Designing a nanobody against bacterial ribonuclease P protein

The target is the protein component of bacterial ribonuclease P: MEQTLGKPERLNKRDFRYTKWAKAGRTPHFLLFKSKNEMSMKRFGVVVSRKVKGAVKRNRIKRLLREFFRLNKQLFGECVNYSVRVTRMPSSVTWDTVSREMQSLVVKAVKE

The starting nanobody, numbered sequentially along its chain, is: EVQLVESGGGLVQAGGSLRLSCVASGITLKGNINAWYRQPPGNERDWVATILLDIKKYADSVKGRFTVSRDNAKNTLYLQMNSLEPEDTATYYCWDTLSNIWGQGTLVTVSS

Structure prediction before any mutation:
């Protein structure tokens, strides 16, 4: 079996990789980045730093962050890609702790 | 026990105005993301308005006609609805992001 896949998939990823990210805010455990997109849609991604260990907590915090985006889409800009990087794991990974920090990030992102 | 109680709904003629209230008990609304949703008869629940601190966002269908506000001393969320249209007929629900709690709803009927 021979692999011949190549450039079309890399070109798509290359297009996204060349998106210029701007820092939109920071909290103790999260960094928020944003960039414009041309797709008339909102996109949201979560990146957990590889220094943050624990598969269960990593999956839980990703789920909570995606749920926050889903429930609060109207606070995020149209035609904008968002990326949240988890730089440290909160001591308590709950909806309350995640949504409080995300609310502050949203305020920072909108004001700037 | 955490509760959100909507009131202020009723029957109004097109072009009229109503003010909806949502009184919270068992939780504090200050600092949270709060929203109004509506469910037209036979349809899914649609987003109407969101408030976070001094940030207010509205669905396109209600911009310029509806205003969301919050009285933190009374722990009450408001929706001022002006220039009402028959398409605004729905049960209106308030929501608090941190507790992820919905109210029971208040019916608004706009007659032509």
């Amino acid at each position: 079996m021979e692999q011949t896949l190549g450039k079309p998939e890399r070109l798509n990823k290359r297009d996204f990789r060349y998106t210029k990210w701007a820092k939109a805010g920071r909290t103790p455990h999260f960094l928020l980045f944003k960039s414009k997109n041309e797709m008339s849609m909102k996109r949201f991604g979560v990146v957990v730093s590889r220094k943050v260990k624990g598969a269960v907590k990593r999956n839980r915090i990703k789920r909570l962050l995606r749920e926050f985006f889903r429930l609060n889409k109207q606070l995020f800009g149209e035609c904008v890609n968002y990326s949240v990087r988890v730089t440290r794991m909160p001591s308590s990974v709950t909806w309350d702790t995640v949504s409080r920090e995300m609310q502050s990030l949203v305020v920072k992102a909108v004001k700037e | 026990e955490v509760q959100l109680v909507e009131s202020g709904g009723g029957l109004v003629q097109a072009g009229g105005s109503l003010r909806l209230s949502c009184v919270a008990s068992g939780i504090t609304l200050k600092g949270n993301i709060n929203a109004w949703y509506r469910q037209p008869p036979g349809n899914e629940r649609d987003w109407v308005a969101t408030i976070l601190l001094d940030i207010k966002k509205y669905a396109d269908s209600v911009k310029g006609r509806f205003t969301v506000s919050r009285d933190n001393a009374k722990n009450t969320l408001y929706l001022q609805m002006n220039s009402l249209e028959p398409e605004d007929t729905a049960t209106y629900y308030c929501w608090d992001t941190l507790s992820n709690i919905w109210g029971q709803g208040t019916l608004v009927t706009v007659s032509s």

However plausible, the structures and binding effects described here are computed predictions, not measurements.

Round 1. The predicted affinity conferred by L52T trails that of the starting design, which remains the current lead. In the binder's CDR2, either side chain rests against target V107, but the smaller, more polar threonine probably covers it less well. Binder K57 gains contact with target L75, while binder I33 loses target F68.

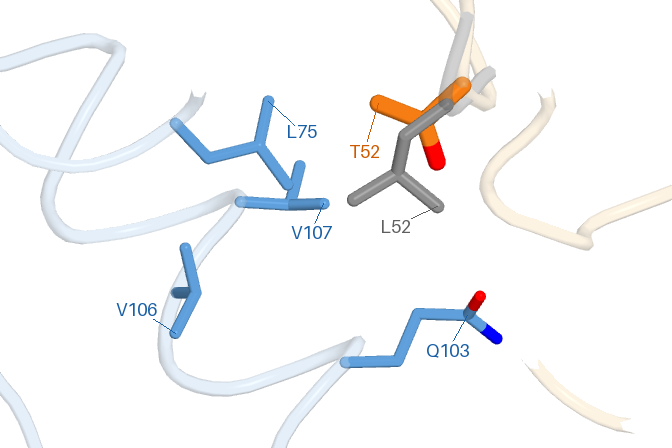
L52T near target L75, Q103, V106 and V107, with the old side chain gray, the new one orange and target residues blue. Here and below, any dashes link polar atoms that lie close in one sampled model; the text counts only contacts that most of the models share.

Round 2. The L53I variant is predicted to engage the target about as strongly as the current lead. Both isomers meet target V107 from CDR2, so the position of the branch seems to matter little. Leucine stays.

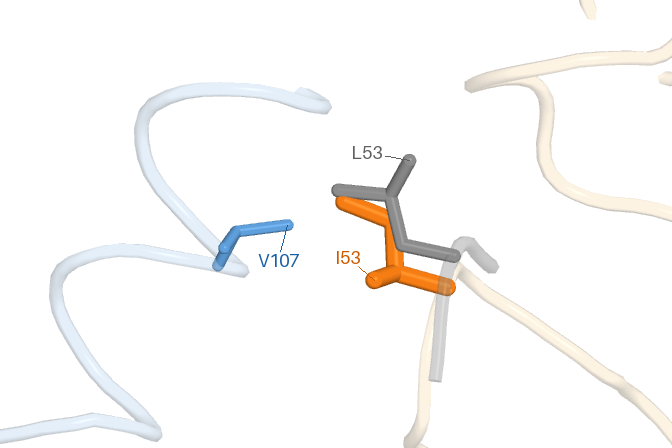
L53I beside target V107.

Round 3. With T97S, predicted binding improves, and the variant becomes the current lead. This CDR3 residue keeps its backbone hydrogen bond to target W95 and adds a hydrogen bond to target N72. Removing the methyl group may free the hydroxyl to reach that amide.

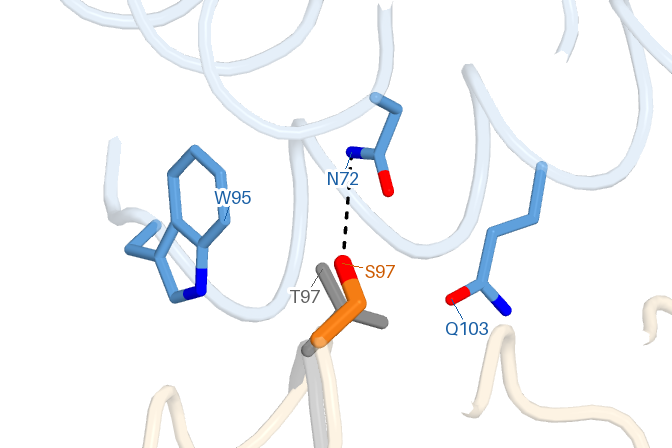
T97S with target N72, W95 and Q103.

Round 4. The modelled affinity conferred by I33L falls below that of the current lead. In CDR1, isoleucine nestles against target F68, N72, L75 and Q103, and its backbone hydrogen-bonds to Q103. Leucine reaches V107 but gives up F68, N72 and that bond. The binder shifts, and new hydrogen bonds to target R100 and Q74 apparently fail to compensate. Isoleucine, whose branching seems to suit this site, is retained.

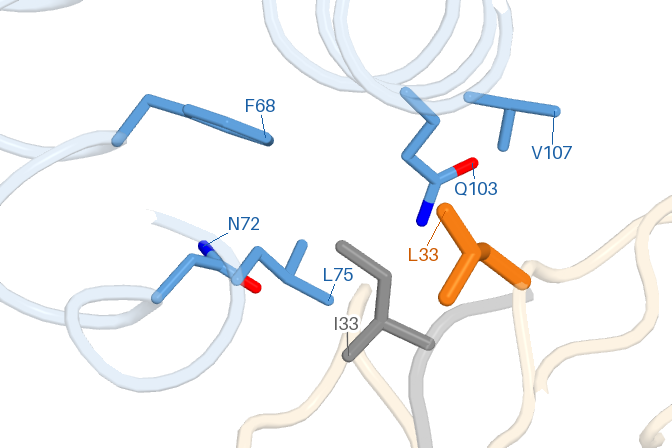
I33L among target F68, N72, L75, Q103 and V107.

Round 5. The T50W variant is predicted to engage the target far less strongly than the current lead and is dropped. Threonine in CDR2 lies against target L75, and tryptophan touches Q74 as well. However, binder I33 loses target F68 and N72, suggesting that the bulky ring disturbs the neighboring fit.

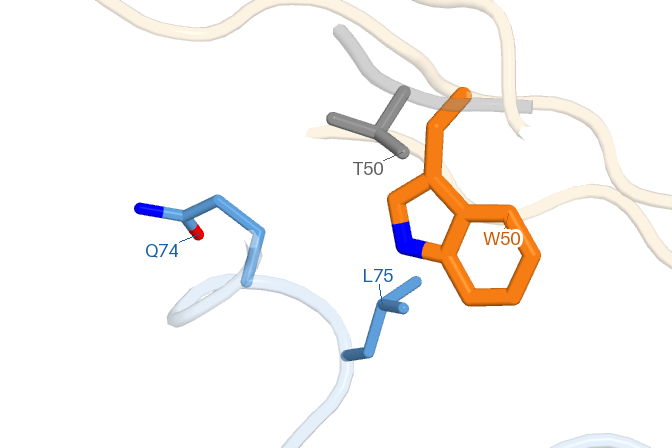
T50W beside target Q74 and L75.

Round 6. With W95I in the binder's CDR3, predicted binding deteriorates sharply. Tryptophan leans against target L71, whereas isoleucine makes no lasting contact, and binder L98 also loses target D96. The long, broad ring probably spans a gap that isoleucine cannot, and it is kept.

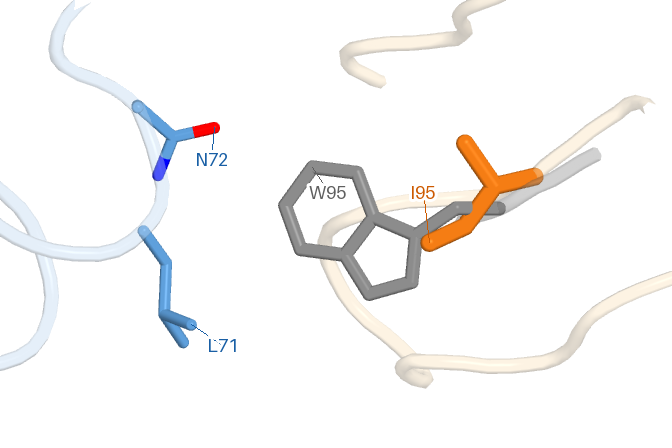
Binder W95I near target L71 and N72.

Round 7. The predicted affinity conferred by I33L with L98Y falls far short of the current lead's. In CDR3, tyrosine stays against target D96 and R100 and trades a backbone hydrogen bond to target W95 for a hydrogen bond to D96. Binder L33 again misses target F68 and N72, and the binder shifts. Since I33L is unfavorable alone, tyrosine cannot take all the blame. Neither is kept.

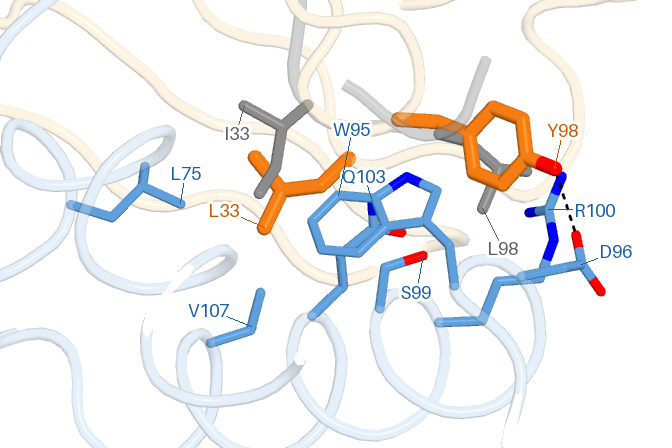
L98Y and I33L with target L75, W95, D96, S99, R100, Q103 and V107.

Round 8. The I33Y variant is expected to engage the target far less strongly than the current lead and is discarded. Its placement is too uncertain for contacts to be assigned. The ring may simply be too large for the space isoleucine fills among target F68, N72, L75 and Q103.

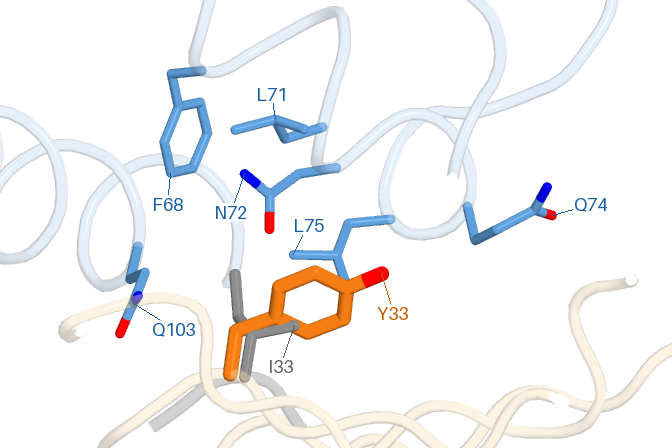
I33Y with target F68, L71, N72, Q74, L75 and Q103.

Round 9. With N32F and D54G, predicted binding deteriorates greatly, and both are set aside. In CDR1, asparagine only grazes target Q103, while phenylalanine lies against R100 and Q103. In CDR2, glycine loses aspartate's faint contact with target K111. Binder T50 and L52 also lose target L75 and V106, respectively, although L52 gains Q103. Either a crowding ring or a looser loop could be responsible.

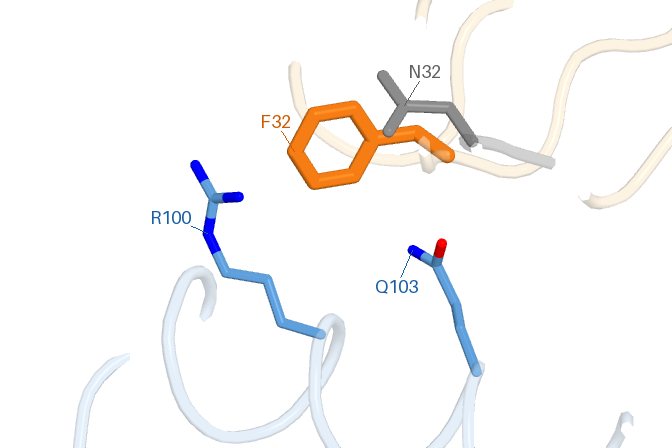
N32F beside target R100 and Q103.

Round 10. The computed affinity conferred by L98F roughly equals that of the current lead, which stands. Phenylalanine preserves leucine's contacts with target D96 and R100 and its backbone hydrogen bond to target W95. Binder N32 gains a hydrogen bond to target R100, without evident benefit. The site appears to tolerate a ring without rewarding it.

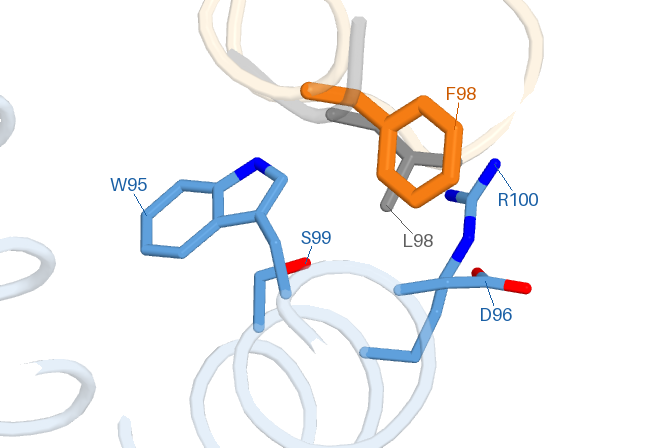
L98F with target W95, D96, S99 and R100.

Round 11. The variant carrying I33L and I55V is predicted to engage the target far less strongly than the current lead and is not retained. Binder L33 again lacks target F68 and N72, and binder G31 loses its backbone hydrogen bond to target Q103. In CDR2, isoleucine at 55 reaches target V110, but valine merely brushes V107. The shorter side chain plausibly compounds the cost of I33L.

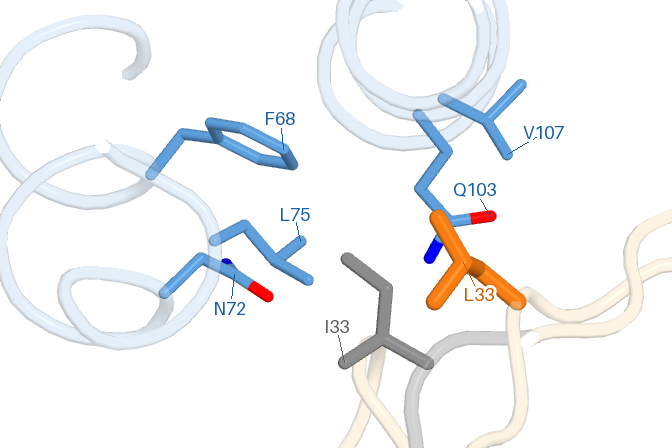
I33L with target F68, N72, L75, Q103 and V107.

Round 12. With G31Q and K57A, predicted binding deteriorates severely, and the current lead stands. Before the change, G31 in CDR1 hydrogen-bonds through its backbone to target Q103, and K57 in CDR2 skims target Q74 and L75. The variant has no reliable placement. Glycine may allow a backbone shape that glutamine resists, but the two effects cannot be separated.

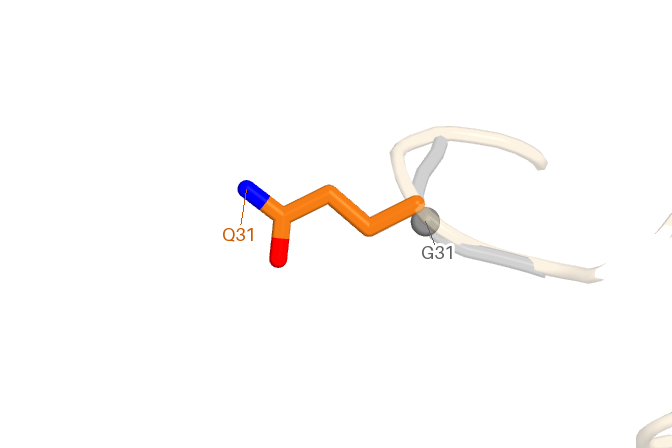
G31Q, with no target residue close enough to be drawn.

Round 13. The predicted affinity conferred by L53A exceeds that of the current lead, and the substitution is carried forward. Alanine only just reaches target V107, against which leucine rested, so the contacts do not explain the gain. Together with the neutral L53I, this suggests that bulk is unnecessary here.

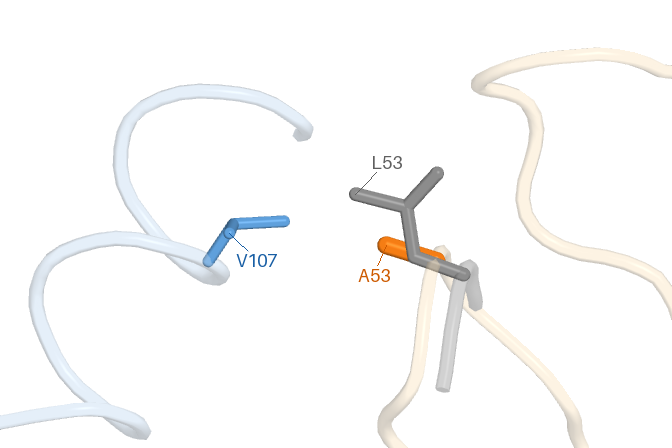
L53A near target V107.

Round 14. The I55M variant is modelled as engaging the target less strongly than the current lead, so isoleucine stays. Methionine keeps target V110 but exchanges V107 for L75. Binder T50 gains a hydrogen bond to target Q74, while binder I33 loses target N72. A longer, more flexible chain may fit the two valines less snugly.

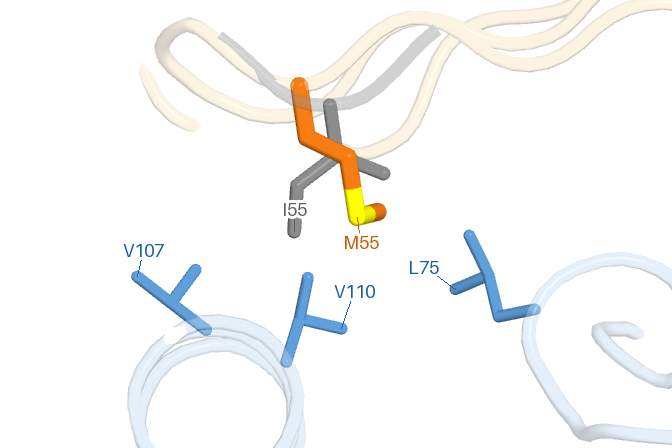
I55M with target L75, V107 and V110.

Round 15. With K57R and S97N, predicted binding improves, and both enter the current lead. Arginine settles against target L75, which lysine only skimmed. Asparagine keeps serine's hydrogen bond to target N72, adds one to Q103 and bonds through its backbone to target W95. Binder N32 also hydrogen-bonds to target Q103. An amide, both donor and acceptor, suits these polar partners, but either substitution could account for the gain.

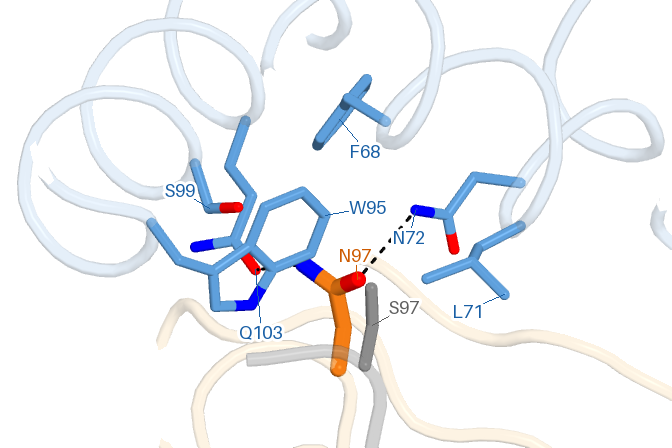
S97N with target F68, L71, N72, W95, S99 and Q103.

Round 16. The expected affinity conferred by R57H lies far below that of the current lead, and arginine is kept. Histidine still meets target L75, although binder N32 loses its hydrogen bond to target Q103. The contacts hardly explain so large a drop; a short, mostly uncharged ring may be a poor replacement for arginine's long, charged chain.

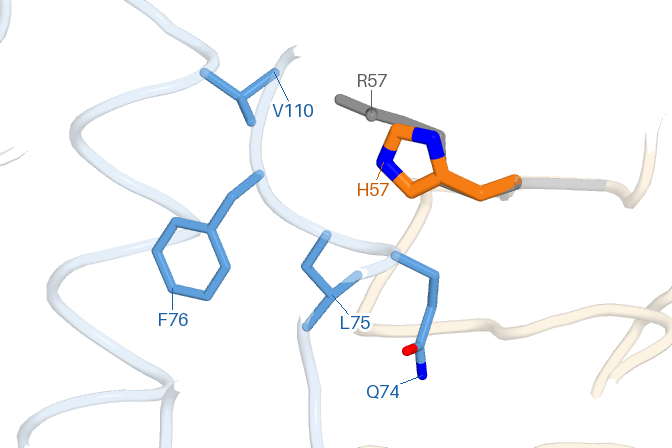
R57H with target Q74, L75, F76 and V110.

Round 17. The L98T variant is predicted to engage the target more strongly than the current lead and replaces it. Threonine stays against target D96 and R100 and gains a hydrogen bond to Q103. The backbone bond to target W95 is lost, as is binder N32's bond to target Q103. A small hydroxyl-bearing side chain probably suits these polar surroundings better than leucine or phenylalanine.

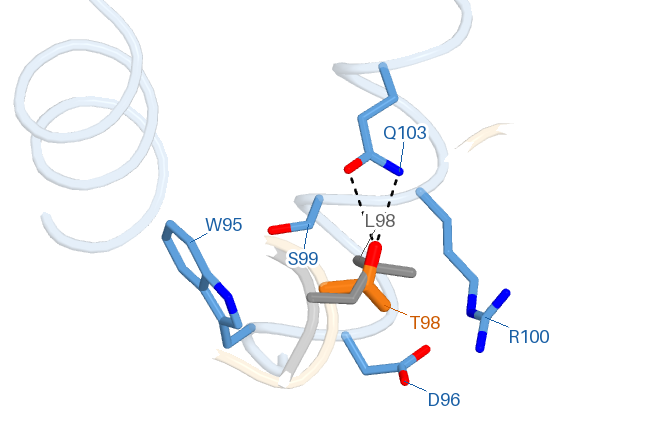
L98T with target W95, D96, S99, R100 and Q103.

The best design carries L53A, K57R, T97N and L98T. It has a confidently modelled interface and is predicted to bind far better than the starting nanobody.

Its sequence is: EVQLVESGGGLVQAGGSLRLSCVASGITLKGNINAWYRQPPGNERDWVATILADIKRYADSVKGRFTVSRDNAKNTLYLQMNSLEPEDTATYYCWDNTSNIWGQGTLVTVSS

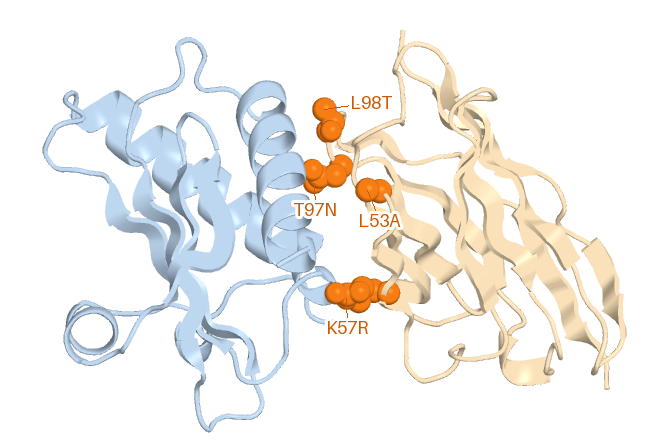
The final complex, with the target pale blue, the binder pale orange and side chains that differ from the start as orange spheres.

Against this target, the predictions favor closely fitted nonpolar side chains along the helical surface formed by F68, L71, L75, V106, V107 and V110. In the binder, that means isoleucine at 33 and 55, leucine at 52 and tryptophan at 95, with compact threonine at 50 and arginine at 57 beside target L75. Framework W47 rests against target Q74, and alanine is preferred at binder position 53.

For target N72, D96, S99, R100 and Q103, the predictions favor small hydrogen-bonding partners: serine or asparagine at binder position 97 and threonine at 98. Backbone bonds from binder G31 and I33 to target Q103, and from binder N97 to target W95, complete the interface. The predictions disfavor large rings at binder positions 33 and 50, histidine at 57, and smaller replacements at 52 and 95. Even leucine at 33 or methionine at 55 is unfavorable, so shape appears to matter as much as hydrophobicity.